# Reading mutations in a minibinder against aminopeptidase N

The starting design is a 90-residue minibinder that rests two helices and part of a sheet against aminopeptidase N from Saccharospirillaceae. The target sequence may be just one domain of that protein.

Target: MKRDKQRVEGEQWSEEKLREYLDFNTYDGTDRDFHCLYRAYTRMNETTFAQFVELFKREGRNLNATNKEGQTLADLIRQHRQSQDYLNSLV

Starting design: SLVENRIEQLVDKVFHKVMAAPDGALVKETARIGGKTVSMIMRAYERKEVKTYIADVIIRAGSKTIERSTEFRIDQFADIYSEKIRKLLQ

Predicted starting complex, target first:
Amino acid sequence: MKRDKQRVEGEQWSEEKLREYLDFNTYDGTDRDFHCLYRAYTRMNETTFAQFVELFKREGRNLNATNKEGQTLADLIRQHRQSQDYLNSLV
Amino acid sequence: SLVENRIEQLVDKVFHKVMAAPDGALVKETARIGGKTVSMIMRAYERKEVKTYIADVIIRAGSKTIERSTEFRIDQFADIYSEKIRKLLQ
């Protein structure tokens, strides 16, 4: 089995890069706010995610948007191990 | 693109299942992407001391198959596995 050996370097995200995450579209009818939050969760470390959530709120976006099962991002990721620092940002 | 969005949807479904499952539990998702059936079968083990997971994955796209063992943090999962699927669909 081939093992990946690359390390992901820590990086500071620019405001411009954070703002790109406000504008993702969905193709399946999922709420756009939920979609953007989830993409941020899976692509940002905890510190960057906290910065994004503050931007998201400042832009008037809905932190309580739900997926098709009626779960907010907080509801969904509470089920995930190692999600606590992300959950702490979703207030 | 539509293909890239379907890759990301498949990866997100697997991520949710594997992060919500007990260590070592196999999860599977399948989707039609780019005219091919793509499946991911994964199991993951938490490494609490370094806040990562080690996961074994089998990805099939049409007649092509890869098998990989990868260590990742939550914020690395989507990029790692979307790239693996993208490469397999080439």

The binder's first helix lies along target Tyr38, Tyr41 and His80, and its second meets target Arg43 and Tyr86. Its fourth strand pairs with the target's N-terminal backbone. All structures and binding outcomes here are computational estimates, and none has been measured.

Each trial mutates the parent sequence, the best design so far. Residues belong to the binder unless marked as the target's.

## Trial 1

Q: What happens with tyrosine in place of His16 and glutamate in place of Tyr53?

A: The variant is predicted to bind far worse. In the parent, His16 on the first helix touches target Leu76 and hydrogen-bonds to target His80, while Tyr53 on the third strand lies against target Arg81 and Gln82. The variant cannot be placed reliably, and neither mutation can be singled out.

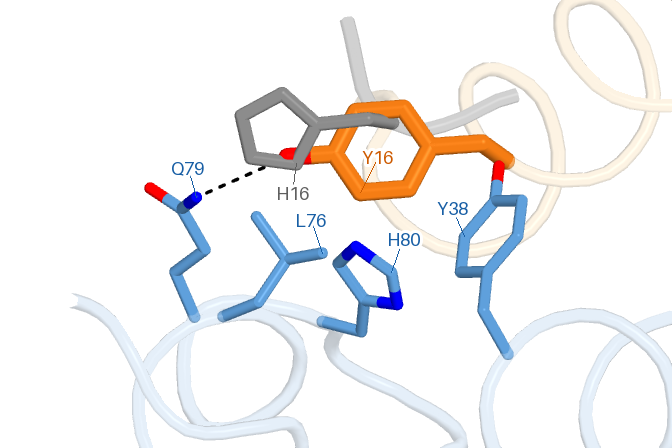
Tyrosine (orange) in place of His16 (gray), with target Tyr38, Leu76, Gln79 and His80 (blue). Here and below, any dashes link polar atoms that lie close in one sampled model; some don't hold up in repeat predictions, and the text doesn't count them.

## Trial 2

Q: How does tyrosine in place of Arg73, in a loop, fare?

A: It is predicted to bind worse. Arginine only grazes target Val8, whereas tyrosine rests on target Gln6 and Arg7. That gain may be outweighed elsewhere: Asn5 loses its hydrogen bond to target Tyr27, and Ile74 leaves target Gln82.

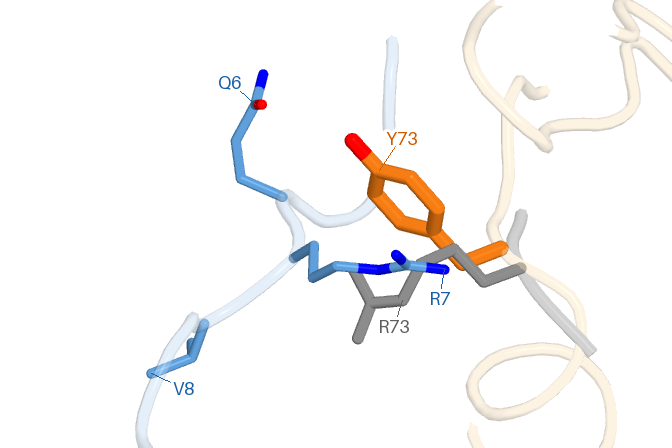
Tyrosine in place of Arg73, with target Gln6, Arg7 and Val8.

## Trial 3

Q: What does asparagine in place of His16 do?

A: This design is predicted to bind better and becomes the parent sequence. Asparagine keeps the contacts with target Leu76 and His80 and adds a hydrogen bond to target Tyr38. A compact amide seems to suit this site, although Asn5 and Asp12 lose hydrogen bonds.

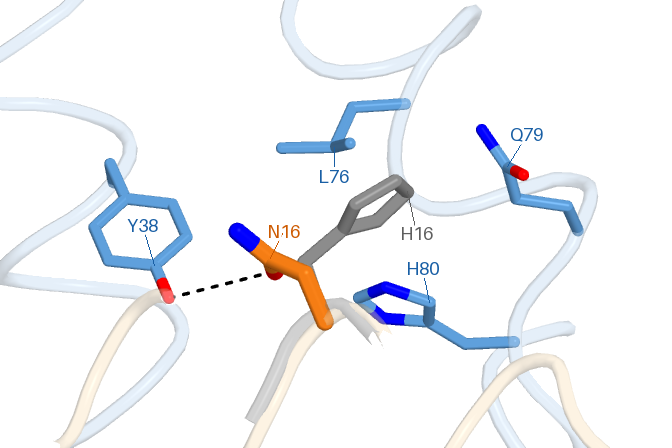
Asparagine in place of His16, with target Tyr38, Leu76 and His80.

## Trial 4

Q: Does aspartate in place of Glu8, on the first helix, matter?

A: Predicted binding is about the same, so Glu8 stays. Glutamate forms salt bridges with target Arg39 and Arg43. The shorter aspartate reaches only the latter, which may be enough.

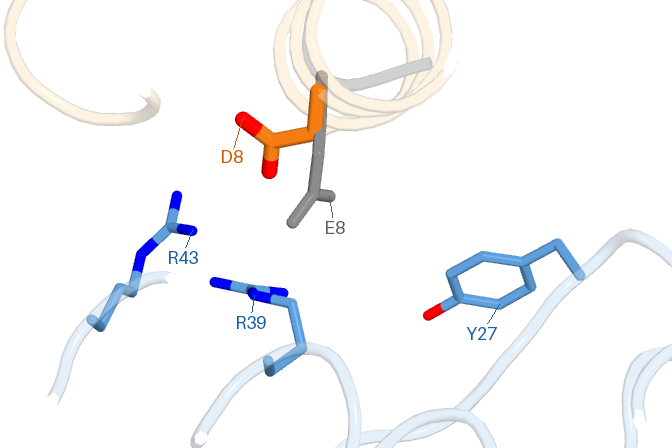
Aspartate in place of Glu8, with target Arg39 and Arg43.

## Trial 5

Q: What follows from aspartate in place of Phe15 and phenylalanine in place of Arg68?

A: The result is predicted to bind far worse. Position 15 trades aromatic packing against target Tyr41, Thr42 and His80 for a hydrogen bond to target Tyr38. Position 68 sheds a like-charge encounter with target Lys2 but keeps no stable contact, and neighbouring Ser69 loses its backbone bond to that lysine. Either mutation could be responsible.

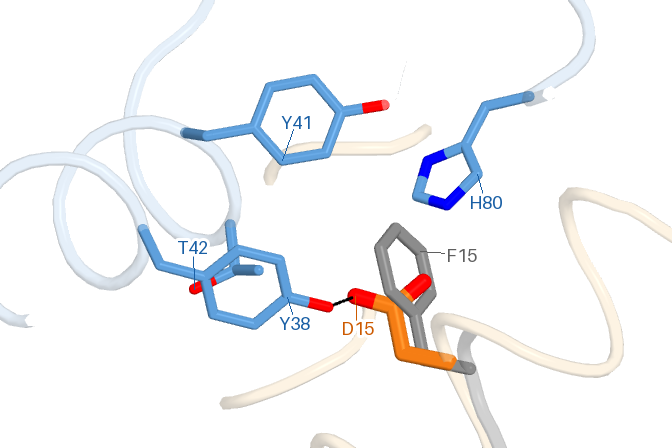
Aspartate in place of Phe15, with target Tyr38, Tyr41, Thr42 and His80.

## Trial 6

Q: How does valine in place of Asn16 compare?

A: With valine, the design is predicted to bind worse. Its side chain cannot hydrogen-bond to target Tyr38 or His80 and hardly reaches them, which supports a role for the amide. Ala20 also parts from target Gln79.

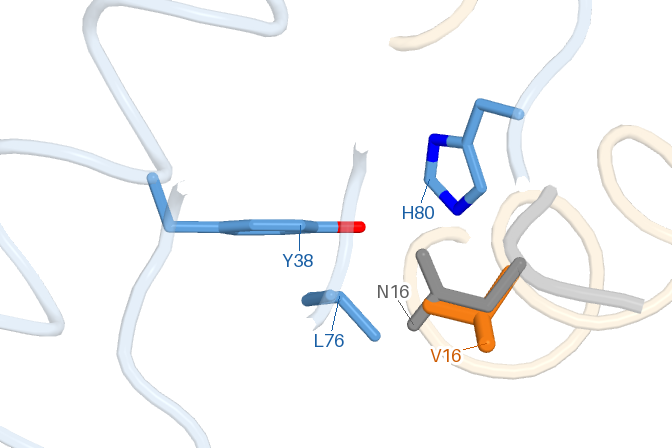
Valine in place of Asn16, with target Tyr38, Leu76 and His80.

## Trial 7

Q: What about valine in place of Glu8 and leucine in place of Ala44?

A: This variant is predicted to bind far worse. Valine gives up the salt bridges to target Arg39 and Arg43. On the second strand, Leu44 gains a backbone hydrogen bond to target Arg81, but Glu46, Thr52 and Tyr53 lose contacts with target Arg81 or Gln82. Both lost charge and a shifted sheet are plausible causes.

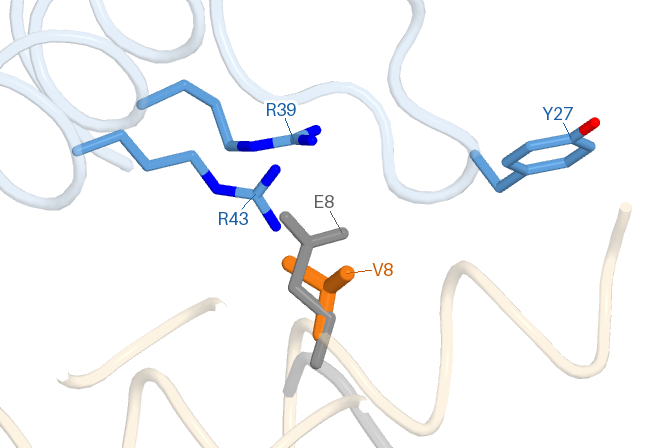
Valine in place of Glu8, with target Tyr27, Arg39 and Arg43.

## Trial 8

Q: What comes of isoleucine in place of Asn5 and tyrosine in place of Asp23?

A: Predicted binding is far worse. In the parent, Asn5 on the first helix touches target Tyr27, and Asp23 in a loop pairs with target Arg81. Tyrosine cannot supply that negative charge, but without a dependable model of the complex the cause stays open.

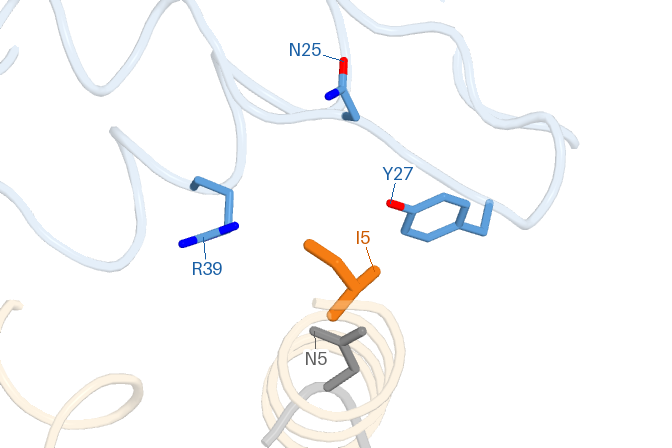
Isoleucine in place of Asn5, with target Asn25, Tyr27 and Arg39.

## Trial 9

Q: What happens with aspartate in place of Ala21 and lysine in place of Ile74?

A: The design is predicted to bind far better, and both mutations enter the parent sequence. Loop position 21 keeps its backbone hydrogen bond to target Arg81. On the second helix, lysine lies against target Tyr41 and Tyr86 as isoleucine does, and adds hydrogen bonds to the former's backbone and to the latter. Its hydrocarbon stem and polar tip appear well matched here. Glu46 also gains a salt bridge to target Arg81, and this trial cannot divide the credit.

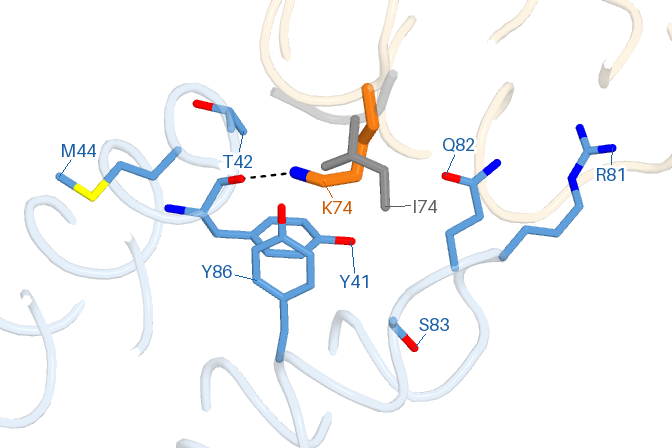
Lysine in place of Ile74, with target Tyr41, Gln82 and Tyr86.

## Trial 10

Q: How does aspartate in place of Pro22 fare?

A: It is predicted to bind about as well and is not kept. Either loop residue merely brushes target Arg81, and Asp23 loses its salt bridge to that arginine at no evident cost.

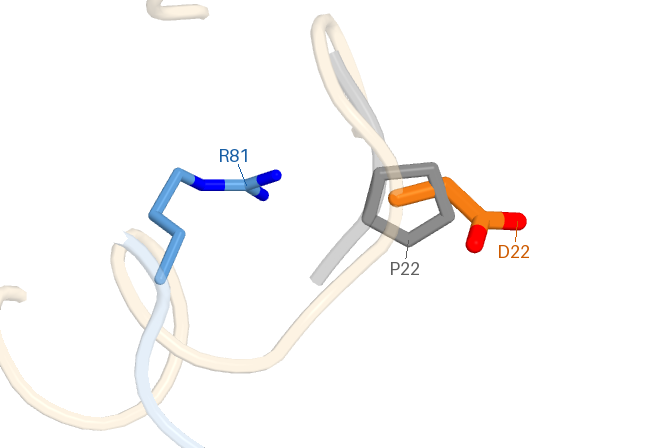
Aspartate in place of Pro22, with target Arg81.

## Trial 11

Q: What do aspartate in place of Glu46 and phenylalanine in place of Ser69 do?

A: They give a design predicted to bind far worse. In the parent's sheet, Glu46 bonds to target Arg81 and Gln82, and Ser69 pairs with the backbone of target Lys2 and Asp4. A shorter acid might fall short, or a ring might crowd the strand, but the variant has no trustworthy placement to settle this.

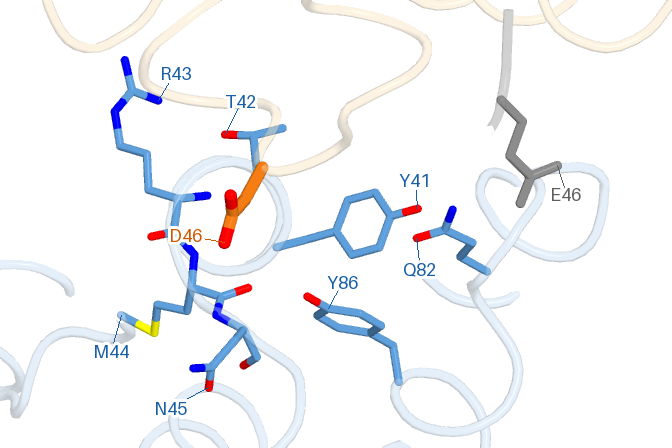
Aspartate in place of Glu46, overlaid on the parent's pose, with target Tyr41, Arg43, Gln82 and Tyr86.

## Trial 12

Q: What about alanine in place of Asp21 and arginine in place of Ser69?

A: Predicted binding is essentially unchanged, and the parent sequence stands. Both positions retain their backbone hydrogen bonds, which need no particular side chain. This hints that Lys74 matters more than Asp21 in trial 9, though Arg69 could mask a loss.

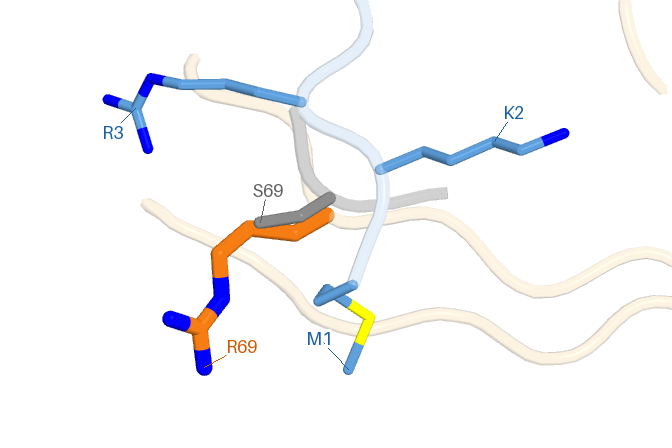
Arginine in place of Ser69, with target Met1, Lys2 and Arg3.

## Trial 13

Q: What is the effect of phenylalanine in place of Glu67, on the fourth strand?

A: The variant is predicted to bind much as before, so Glu67 remains. Positions 67 and 56 lose touch with target Met1, and Arg68 leaves the like-charged target Lys2. These contacts may count for little, or reduced repulsion may offset their loss.

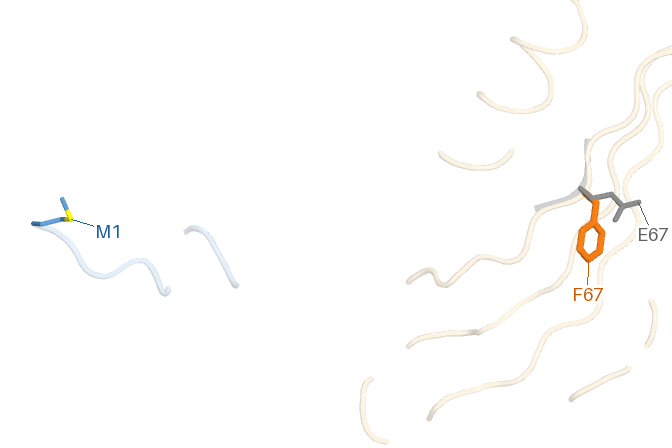
Phenylalanine in place of Glu67, with target Met1.

## Trial 14

Q: How do arginine in place of Ser69 and tyrosine in place of Arg73 fare together?

A: The combination is predicted to bind better and becomes the parent sequence. Arg69 touches target Met1 but lacks serine's backbone pairing. Tyr73 settles against target Arg7, where the old arginine makes little contact, and Met19 gains packing against target Arg81. The contacts do not fully explain the gain. Given trials 2 and 12, the surrounding sequence probably matters.

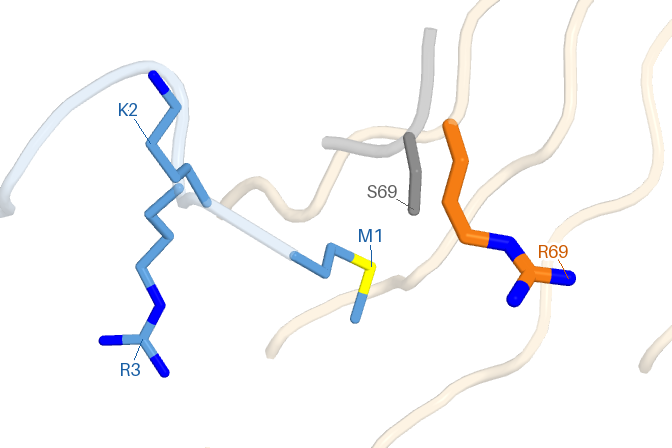
Arginine in place of Ser69, with target Met1, Lys2 and Arg3.

## Trial 15

Q: What follows from leucine in place of Ala20 and proline in place of Asp79?

A: This design is predicted to bind far worse. Leucine keeps alanine's contact with target Gln79 and adds target His80. Proline touches target Arg43 but forfeits the salt bridge, and Glu8 loses its bridge to target Arg39. Proline may also distort the second helix, though its effect is not isolated.

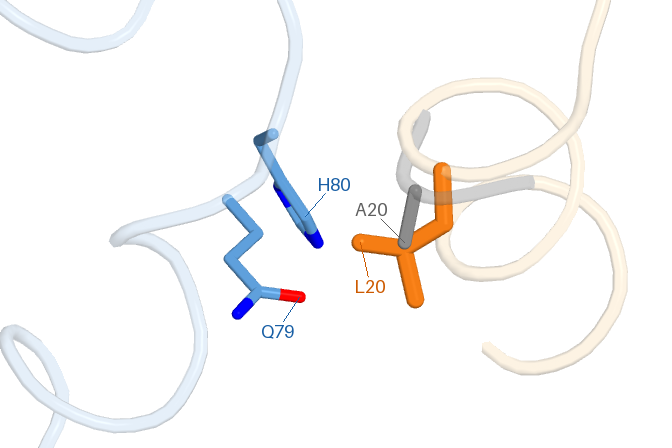
Leucine in place of Ala20, with target Gln79 and His80.

## Trial 16

Q: What happens with arginine in place of Thr70 and tyrosine in place of Gln76?

A: Binding is predicted to be far worse. In the parent, Thr70 on the fourth strand touches target Asp4, and Gln76 on the second helix hydrogen-bonds to the backbone of target Lys5. Extra bulk and positive charge may suit this basic segment poorly, but the modelled complex is too uncertain to tell.

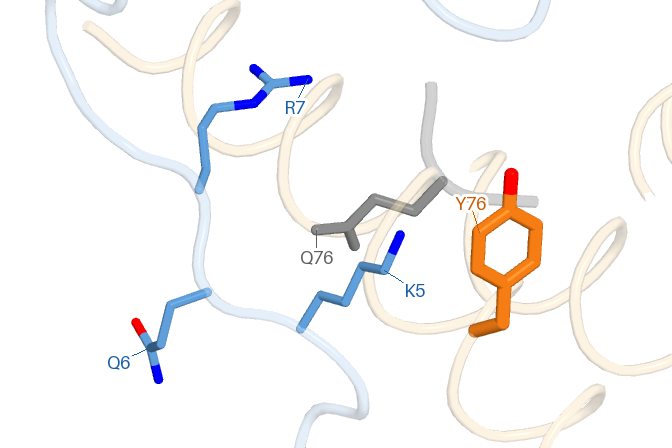
Tyrosine in place of Gln76, overlaid on the parent's pose, with target Lys5, Gln6 and Arg7.

## What the target wants

The best design comes from trial 14 and carries Asn16, Asp21, Arg69, Tyr73 and Lys74. Its interface is modelled confidently, and it is predicted to bind far better than the start.

Final design: SLVENRIEQLVDKVFNKVMADPDGALVKETARIGGKTVSMIMRAYERKEVKTYIADVIIRAGSKTIERRTEFYKDQFADIYSEKIRKLLQ

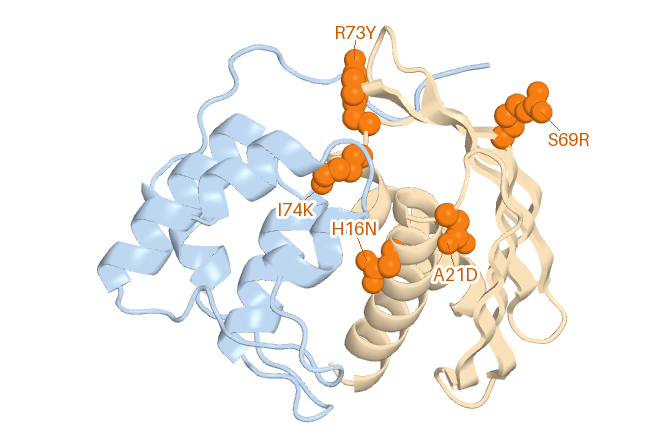
The final complex, with the target pale blue, the binder pale orange and mutated side chains as orange spheres.

The predictions favor a compact polar side chain at position 16, facing target Tyr38, and probably lysine at 74, against target Tyr41 and Tyr86. The favored designs keep aromatic Phe15, acids at 8 and 79 for target Arg43, and Glu46 and Tyr53 near target Arg81 and Gln82. Thr70 and Gln76 hold the target's N-terminal segment, where Arg69 and Tyr73 are favored as a pair. Positions 22 and 67 appear more tolerant.

The predictions argue against valine at 16, stripping acids that face target arginines, charging position 15 or putting proline in the second helix. Only the first of these warnings rests on a single mutation, and the others are inferred from pairs.